Shaping a nanobody against a bacterial ferredoxin-type protein

The target is a bacterial protein containing a 2Fe-2S ferredoxin-type domain. Its binding site consists of an exposed strand, rich in charged residues, and the loops, strands and short helices around it.

Target sequence: MSDLEFQKRTVKIKLYAEEHSFDVEPDETILQAAMNEGLDPPFSCQIGICTTCRAMLKSGKVEMEERDGLTDDEIEEGYVLTCQSHPLTDDVYVDYDV

Starting binder, a nanobody of 121 residues: QLQLVESGGGLVQAGGSMRLSCAASGTSSDAQMGWHRQAPGKQRELVARIVWNRTRYDDSVKGRFTISRDNTKNTVYLQMNSLKVEDTAVYYCAADDYSDKIVIYGDFKYWGQGTQVTVSS

Folding the sequences together gives this model.
Amino acid sequence: MSDLEFQKRTVKIKLYAEEHSFDVEPDETILQAAMNEGLDPPFSCQIGICTTCRAMLKSGKVEMEERDGLTDDEIEEGYVLTCQSHPLTDDVYVDYDV
Amino acid sequence: QLQLVESGGGLVQAGGSMRLSCAASGTSSDAQMGWHRQAPGKQRELVARIVWNRTRYDDSVKGRFTISRDNTKNTVYLQMNSLKVEDTAVYYCAADDYSDKIVIYGDFKYWGQGTQVTVSS
Repeated sequence: MSDLEFQKRTVKIKLYAEEHSFDVEPDETILQAAMNEGLDPPFSCQIGICTTCRAMLKSGKVEMEERDGLTDDEIEEGYVLTCQSHPLTDDVYVDYDV
Repeated sequence: QLQLVESGGGLVQAGGSMRLSCAASGTSSDAQMGWHRQAPGKQRELVARIVWNRTRYDDSVKGRFTISRDNTKNTVYLQMNSLKVEDTAVYYCAADDYSDKIVIYGDFKYWGQGTQVTVSS
């Protein structure tokens, strides 16, 4: 039977006026991969109940495991919780500076 | 507007097999689609979900149920094998909106009317 599978994908982020590209492993969130690259993205809860790790999805598609920290309006605007997000495409770009 | 039409339900003996179909119109080939079930007096629960070619199953059906999608027909299937009396429920097809760049696991906007599956001992 098939299990849910994320593929290793390259993600671009904008953080503190700089852009960074790095690989996100299948078992990592975007936030975890950014921290593993030595970057300092904002976070607090890491379980999806706050908005500290949010970023604006500018391109590509992501899947979030939890969304409770975001309002419906924020999701419609394009915000994602990077601590809950896995890239689904190779062209994912998220912007923390929003 | 996305519309979902379910078929394939009915009466089956325990240990038997049944395949449910869900035809989508106004479709998205990338959309999260899934099957939920609701037994009498219970909350509706997610049984299986597919997005692109990735699937996830409730633990109670792993190894027995298979979700699949035929993008050429905009149809999602639930193959149910080794059926148990506990699988008796109304089964609902559900889908997310194709235009979303953000998929939330288990969150669906459109629902079918449901098809009854009854497993007799």

Numbering runs sequentially along each chain and follows no antibody scheme. All structures and binding effects here come from computation, not measurement.

At the start, the binder's CDR3 loop pairs with the target strand: Lys101, Val103 and Tyr105 make backbone hydrogen bonds to the stretch from target Val62 to Met64, while binder Ile102 and Ile104 pack alongside. In CDR2, Arg49 and Arg56 form salt bridges with target Glu63 and Glu65 respectively, and binder Trp52 rests on target Leu88 and Thr89. This design is the first running best, and each variant is built on the running best of the moment.

The first variant has tyrosine in place of Ile104. The model says this mutation weakens the interface. Isoleucine lies against target Met64, Arg67 and Ile75, whereas with tyrosine the binder cannot be placed reliably. The large ring may fit poorly in a space suited to an aliphatic side chain.

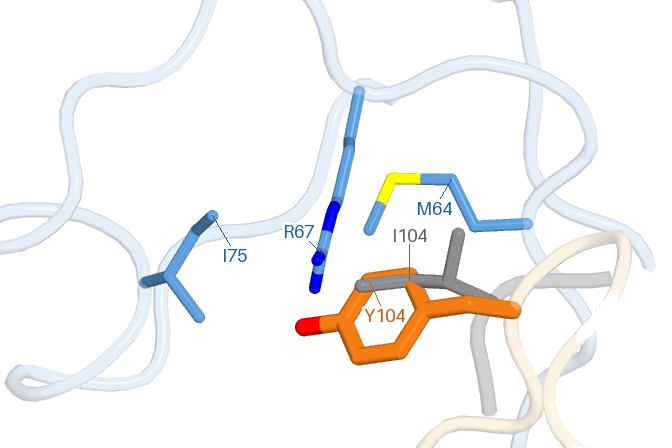
Tyrosine (orange) in place of binder Ile104 (gray), with target Met64, Arg67 and Ile75 (blue). Each close-up shows one of several predicted models, with close polar atoms joined by dashes; the discussion ignores those that don't recur across predictions.

Next come serine in place of Thr55, lysine in place of Arg56 and aspartate in place of Lys101. Predicted affinity seems about the same as that of the running best. Binder position 56 loses its salt bridge to target Glu65, but binder Arg54 takes it over. The new aspartate keeps the backbone bond and pairs with target Lys61. Gains and losses may cancel, and the mutations are not kept.

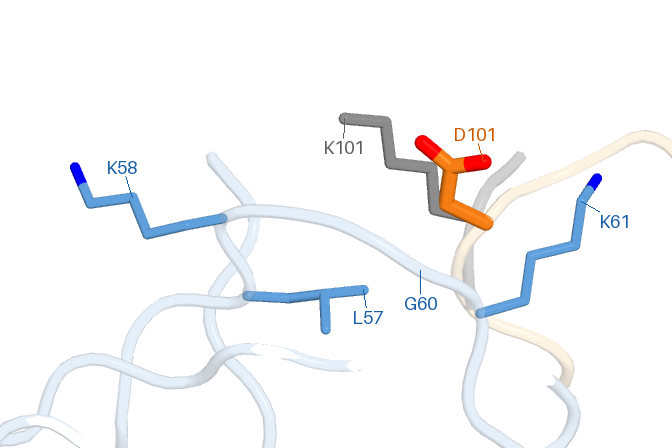
Aspartate in place of binder Lys101, with target Leu57, Lys58, Gly60 and Lys61.

With serine in place of Arg49, asparagine in place of Tyr57 and methionine in place of Ile104, interaction is predicted to be disfavoured. No dependable structure emerges. Serine cannot reproduce the salt bridge to target Glu63, which is one plausible cost, although the three effects cannot be separated.

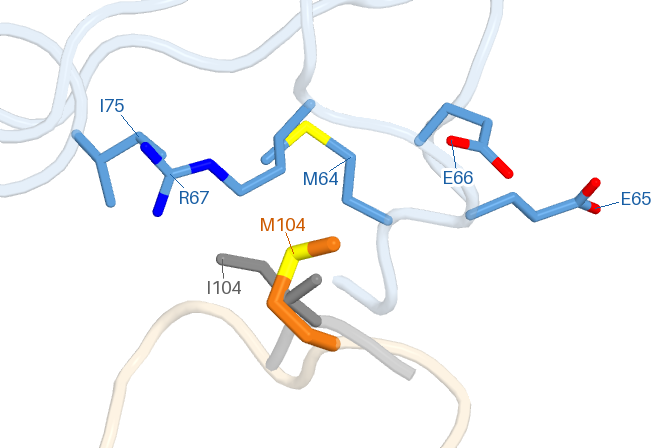
Methionine in place of binder Ile104, with target Met64 to Arg67 and Ile75.

Another variant puts glutamate in place of Asp30, glutamate in place of Arg49 and methionine in place of Val103. The expectation is that binding weakens. The binder's position is again uncertain, but a negative charge at its position 49 could repel target Glu63, the arginine's former partner.

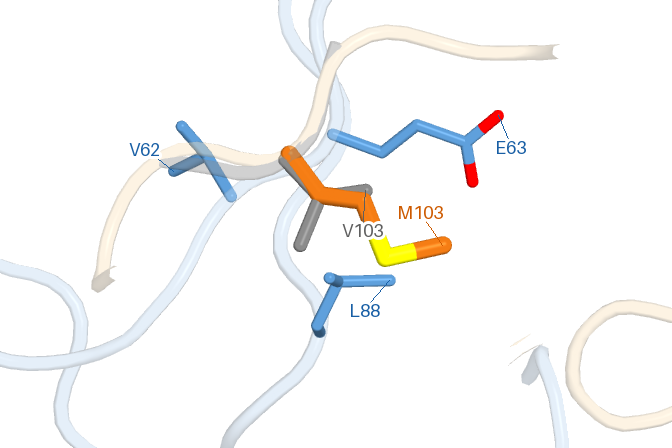
Methionine in place of binder Val103, with target Val62, Glu63 and Leu88.

Isoleucine in place of Thr55, aspartate in place of Arg56 and isoleucine in place of Val103 leave the modelled interface about as strong as before. The binder shifts and position 56 gives up its salt bridge, yet Ile103 retains both backbone bonds to target Val62 and Met64. Binder Arg56 thus looks dispensable. The running best is unchanged.

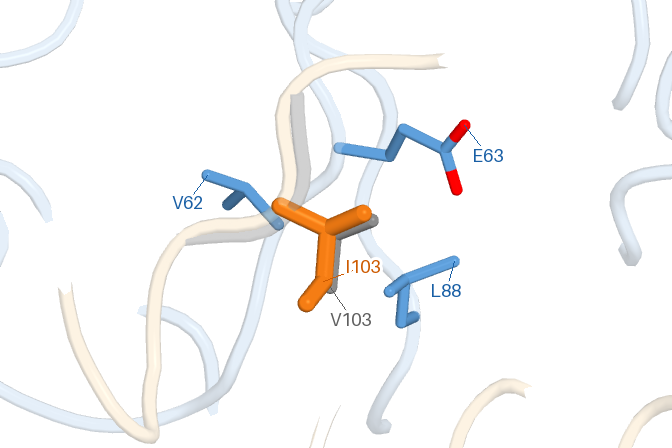
Isoleucine in place of binder Val103, with target Val62, Glu63 and Leu88.

Now take lysine in place of Arg49, leucine in place of Ile104 and phenylalanine in place of Tyr105. Computed affinity is far lower than that of the running best. There is no trustworthy complex to explain the drop or assign it to one mutation. Changes that each preserve chemical class can still be costly as a set.

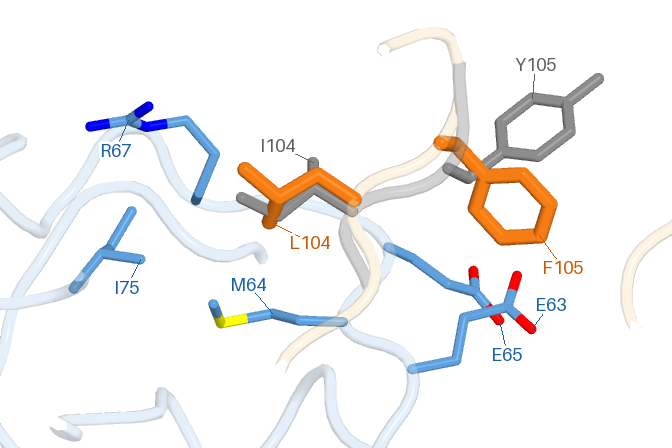
Leucine in place of binder Ile104 and phenylalanine in place of Tyr105, with target Glu63, Met64, Glu65, Arg67 and Ile75.

With serine in place of Ala31, in CDR1, interaction is predicted to be favoured. Alanine has no lasting contact, whereas serine hydrogen-bonds to target Lys61. Binder Asp30 also engages that lysine, and binder Trp52 gains packing on target Arg9. A small polar group seems to help settle CDR1 against the target. This variant becomes the running best.

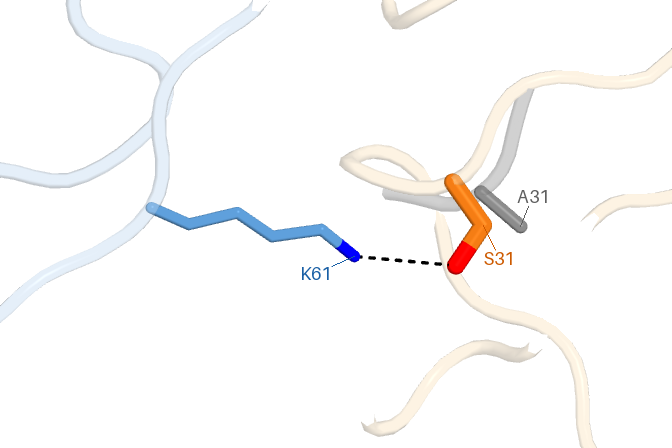
Serine in place of binder Ala31 beside target Lys61, with the earlier binder superimposed on the new pose.

The next variant has valine in place of Tyr98, phenylalanine in place of Lys101 and proline in place of Tyr105. Binding is expected to weaken. Binder position 101 keeps its backbone bond, but position 105 loses the one to target Met64, and some CDR2 packing disappears. Proline has no amide hydrogen and suits strand pairing poorly, so it is a likely, though unproven, cause.

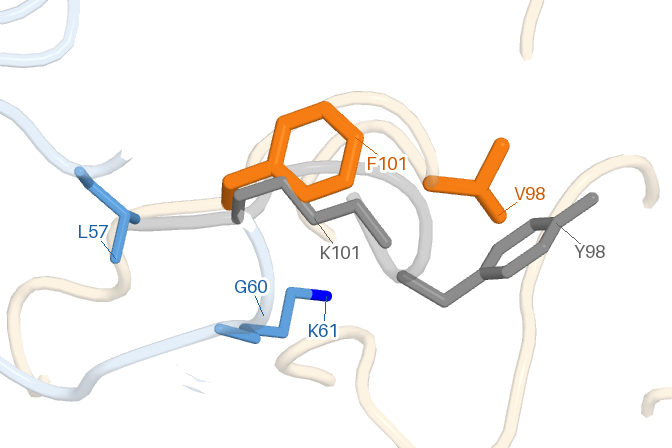
Phenylalanine in place of binder Lys101 and valine in place of Tyr98, with target Leu57, Gly60 and Lys61.

Proline in place of Tyr98, the model says, strengthens the interface. Tyrosine only grazes target Lys61, while the proline's backbone hydrogen-bonds to it, and binder Asn53 gains contact with target Phe6. Here, ahead of the paired stretch of CDR3, proline's rigidity may hold the loop in a useful shape. Pro98 joins Ser31 in the running best.

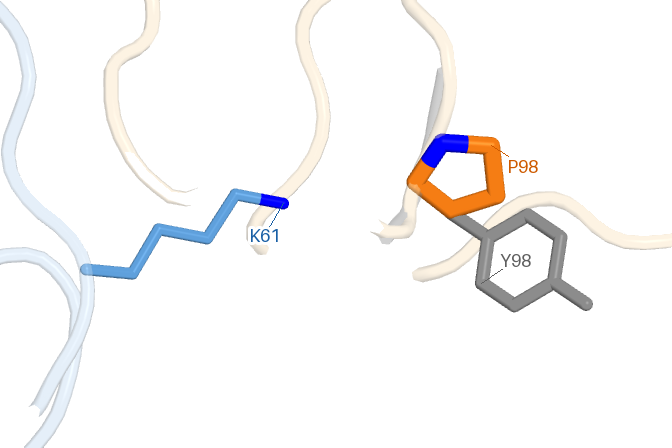
Proline in place of binder Tyr98, beside target Lys61.

With valine in place of Arg54, in CDR2, predicted affinity is lower. Arginine packs against target Phe6 and His86, bonds to the backbone of Pro26 and pairs with Glu65. Valine reaches only target Glu5 and Phe6, the binder shifts, and its Trp52 loses several contacts. Length and positive charge both appear useful beside this acidic patch.

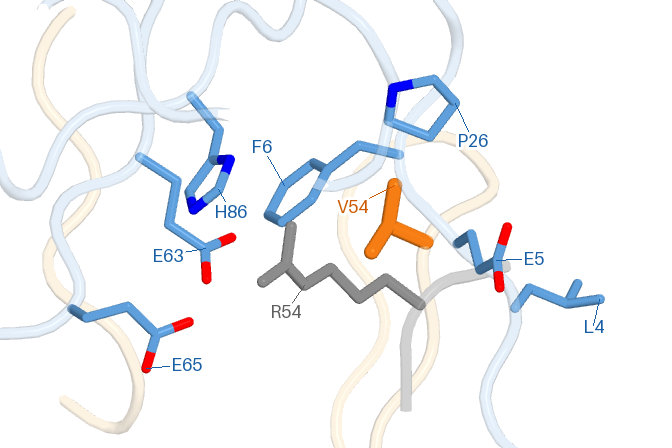
Valine in place of binder Arg54, with target residues including Glu5, Phe6, Pro26, Glu65 and His86.

With aspartate in place of Ser31, interaction is predicted to be essentially unaffected. The hydrogen bond to target Lys61 becomes a salt bridge, but binder Pro98 loses its bond to that lysine and binder Arg56 its bridge to target Glu65. The exchange apparently brings no net benefit, and Ser31 stays.

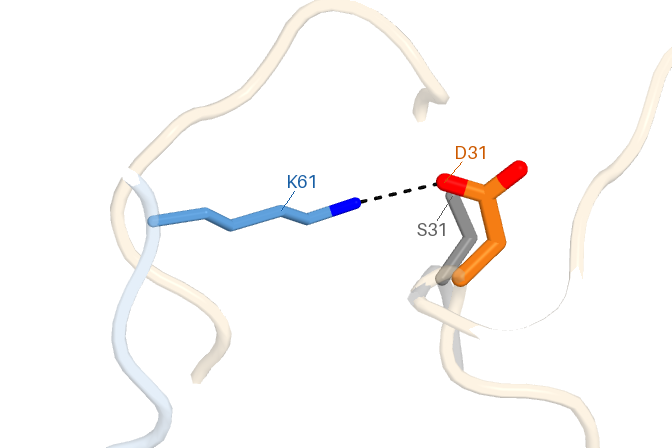
Aspartate in place of binder Ser31, beside target Lys61.

Consider lysine in place of Arg54, arginine in place of Lys101 and leucine in place of Ile104. The expectation is that together they strengthen binding. Lys54 stays against target Phe6 and pairs with Glu63 instead of Glu65. Binder Arg101 keeps its strand bond, adding packing on target Leu57 and a hydrogen bond to the backbone of Gly60. Binder Leu104 touches target Met64, Arg67 and Ile75, where the isoleucine in the running best reaches only the last two. This comparison cannot divide the credit, and all three mutations are carried forward.

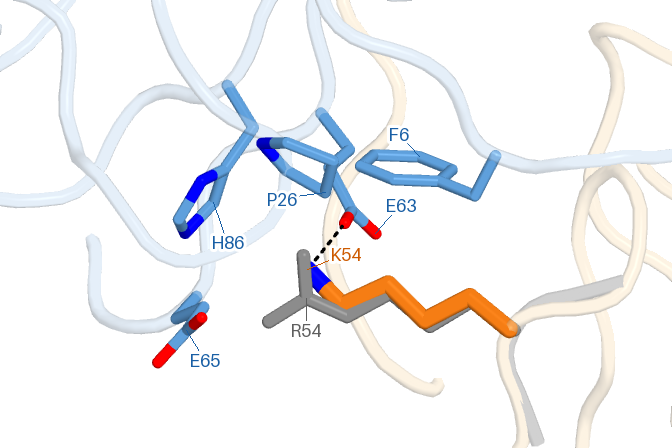
Lysine in place of binder Arg54, with target Phe6, Pro26, Glu63, Glu65 and His86.

Putting arginine back in place of Lys54 weakens the modelled interface. Arginine keeps the bridge to target Glu63 and adds contacts with Pro26 and His86, but binder Asn53 loses its backbone bond to target Leu4. The larger group may win its contacts at a neighbour's expense. This single reversal shows that lysine itself is preferred in this setting, and it stays.

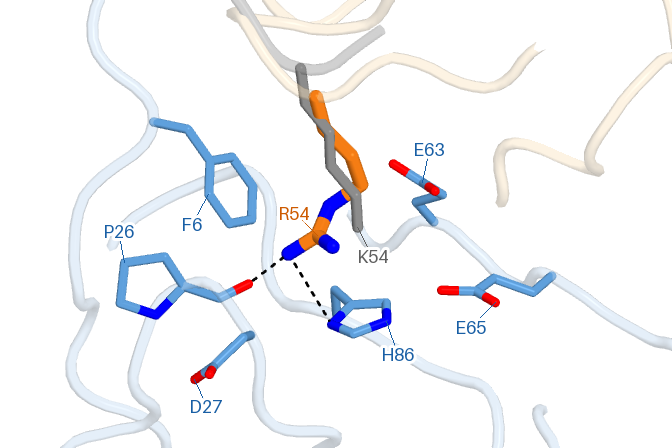
Arginine in place of binder Lys54, with target residues including Phe6, Pro26, Glu63 and His86.

A further variant combines leucine in place of Asp30, tyrosine in place of Trp52 and threonine in place of Arg56. Its computed affinity is far lower than that of the running best. Leucine abandons the aspartate's contacts with target Lys61 and Thr89, including a salt bridge. Tyrosine still lies against target Leu4 and Phe6 but lacks the contact with Arg9 and the hydrogen bond to the Leu88 backbone. Either set of losses could contribute.

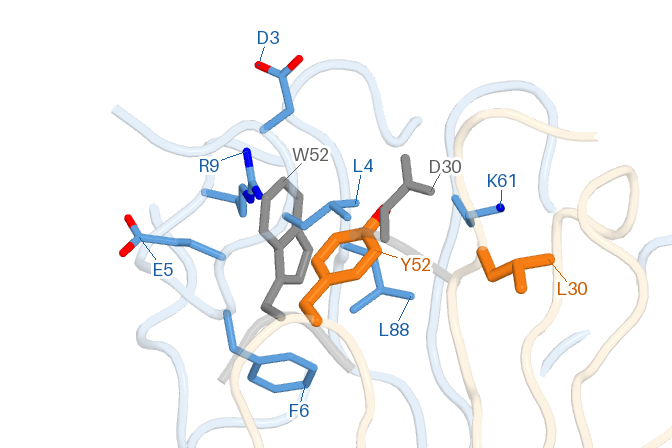
Tyrosine in place of binder Trp52 and leucine in place of Asp30, with target residues including Leu4, Phe6, Arg9, Lys61 and Leu88.

With isoleucine in place of Asn53, interaction is predicted to be disfavoured. Asparagine ties CDR2 to the backbone of target Leu4 and Phe6 through hydrogen bonds. Isoleucine instead rests on target Gln7 and Pro26, and binder Trp52 loses its bond to target Leu88. Nonpolar packing seems a poor substitute for these polar links.

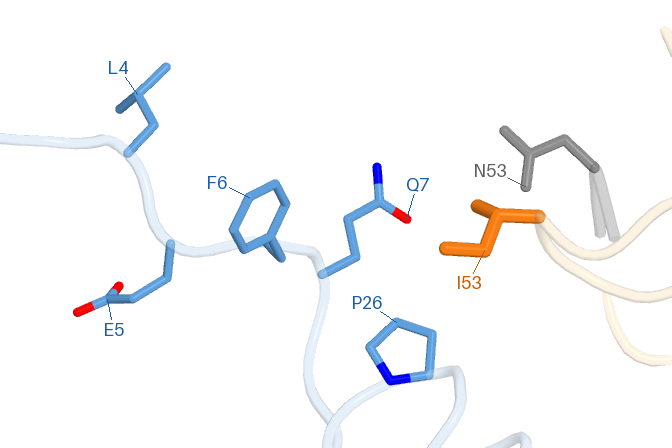
Isoleucine in place of binder Asn53, with target Leu4 to Gln7 and Pro26.

Serine in place of Tyr105 is expected to weaken binding. The backbone bond to target Met64 survives, and serine adds a hydrogen bond to target Glu63. However, the ring's packing on target Glu65 is gone, as is the contact of binder Trp52 with target Leu4. The new bond probably does not repay the lost packing.

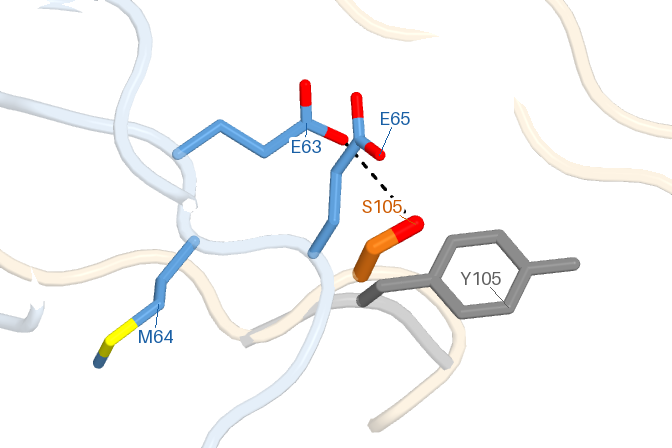
Serine in place of binder Tyr105, with target Glu63, Met64 and Glu65.

Aspartate in place of Trp52, according to the model, weakens the interface. Tryptophan spans target Leu4, Phe6 and Arg9 and bonds to the Leu88 backbone. Aspartate forms a salt bridge with target Arg9 and hydrogen bonds with Gln7, but binder Asn53 loses both its bonds to the target backbone. The broad indole ring appears to organize this region in a way that a charge pair cannot.

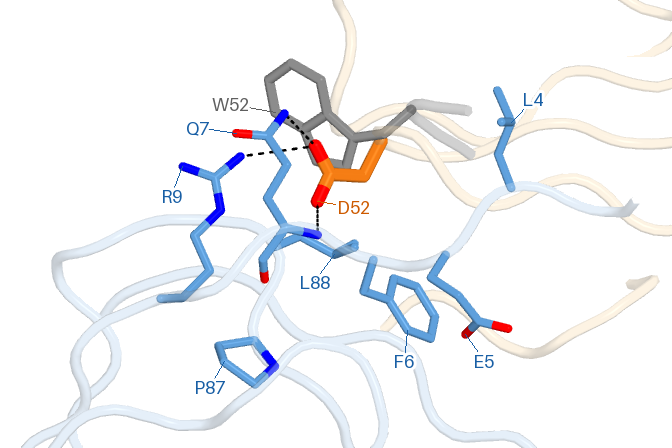
Aspartate in place of binder Trp52, with target residues including Leu4, Phe6, Gln7, Arg9 and Leu88.

With glutamine in place of Ser31, lysine in place of Trp52 and tryptophan in place of Asp100, predicted affinity is far lower. Binder positions 31 and 100 only brush target Lys61, before and after. Lys52 keeps the bond to target Leu88 but brings a positive charge close to target Arg9, and binder Asn53 and Pro98 lose their hydrogen bonds to the target. Repulsion and the missing ring are plausible causes, though the other mutations may share responsibility.

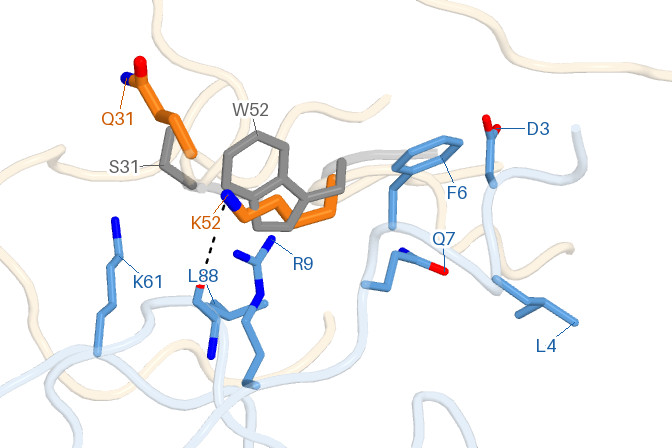
Lysine in place of binder Trp52 and glutamine in place of Ser31, with target residues including Leu4, Phe6, Arg9, Lys61 and Leu88.

The best design overall carries Ser31, Lys54, Pro98, Arg101 and Leu104, and is predicted to bind far better than the starting nanobody.

Final sequence: QLQLVESGGGLVQAGGSMRLSCAASGTSSDSQMGWHRQAPGKQRELVARIVWNKTRYDDSVKGRFTISRDNTKNTVYLQMNSLKVEDTAVYYCAADDPSDRIVLYGDFKYWGQGTQVTVSS

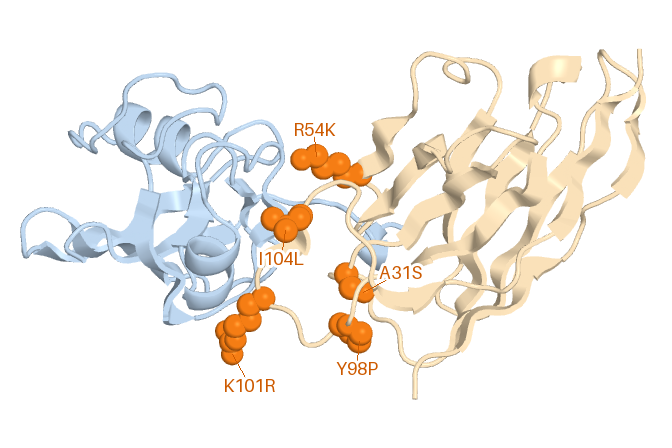
The whole final complex, with the target pale blue, the binder pale orange and side chains that differ from the start as orange spheres.

The predictions favour a binder whose CDR3 pairs with target Val62 and Met64 through the backbone of positions 101, 103 and 105. The best combination has arginine at 101, aliphatic side chains at 102 to 104 and tyrosine at 105. Around this core, binder Arg49 and Lys54 supply positive charge for target Glu63, while binder Asp30 and the Pro98 backbone engage target Lys61, with a small polar residue nearby at binder position 31. In CDR2, tryptophan at 52 and asparagine at 53 hold the target's N-terminal segment through packing and hydrogen bonds.

The same predictions argue against replacing binder Trp52 or Asn53, and against tyrosine at 104, serine at 105, or valine or arginine at 54. Changes to Arg49 and proline at 105 also look risky, though they appear only alongside other mutations. Binder positions 55 and 56 are more tolerant. Above all, the predictions favour new contacts that leave the existing hydrogen bonds to the target's backbone in place.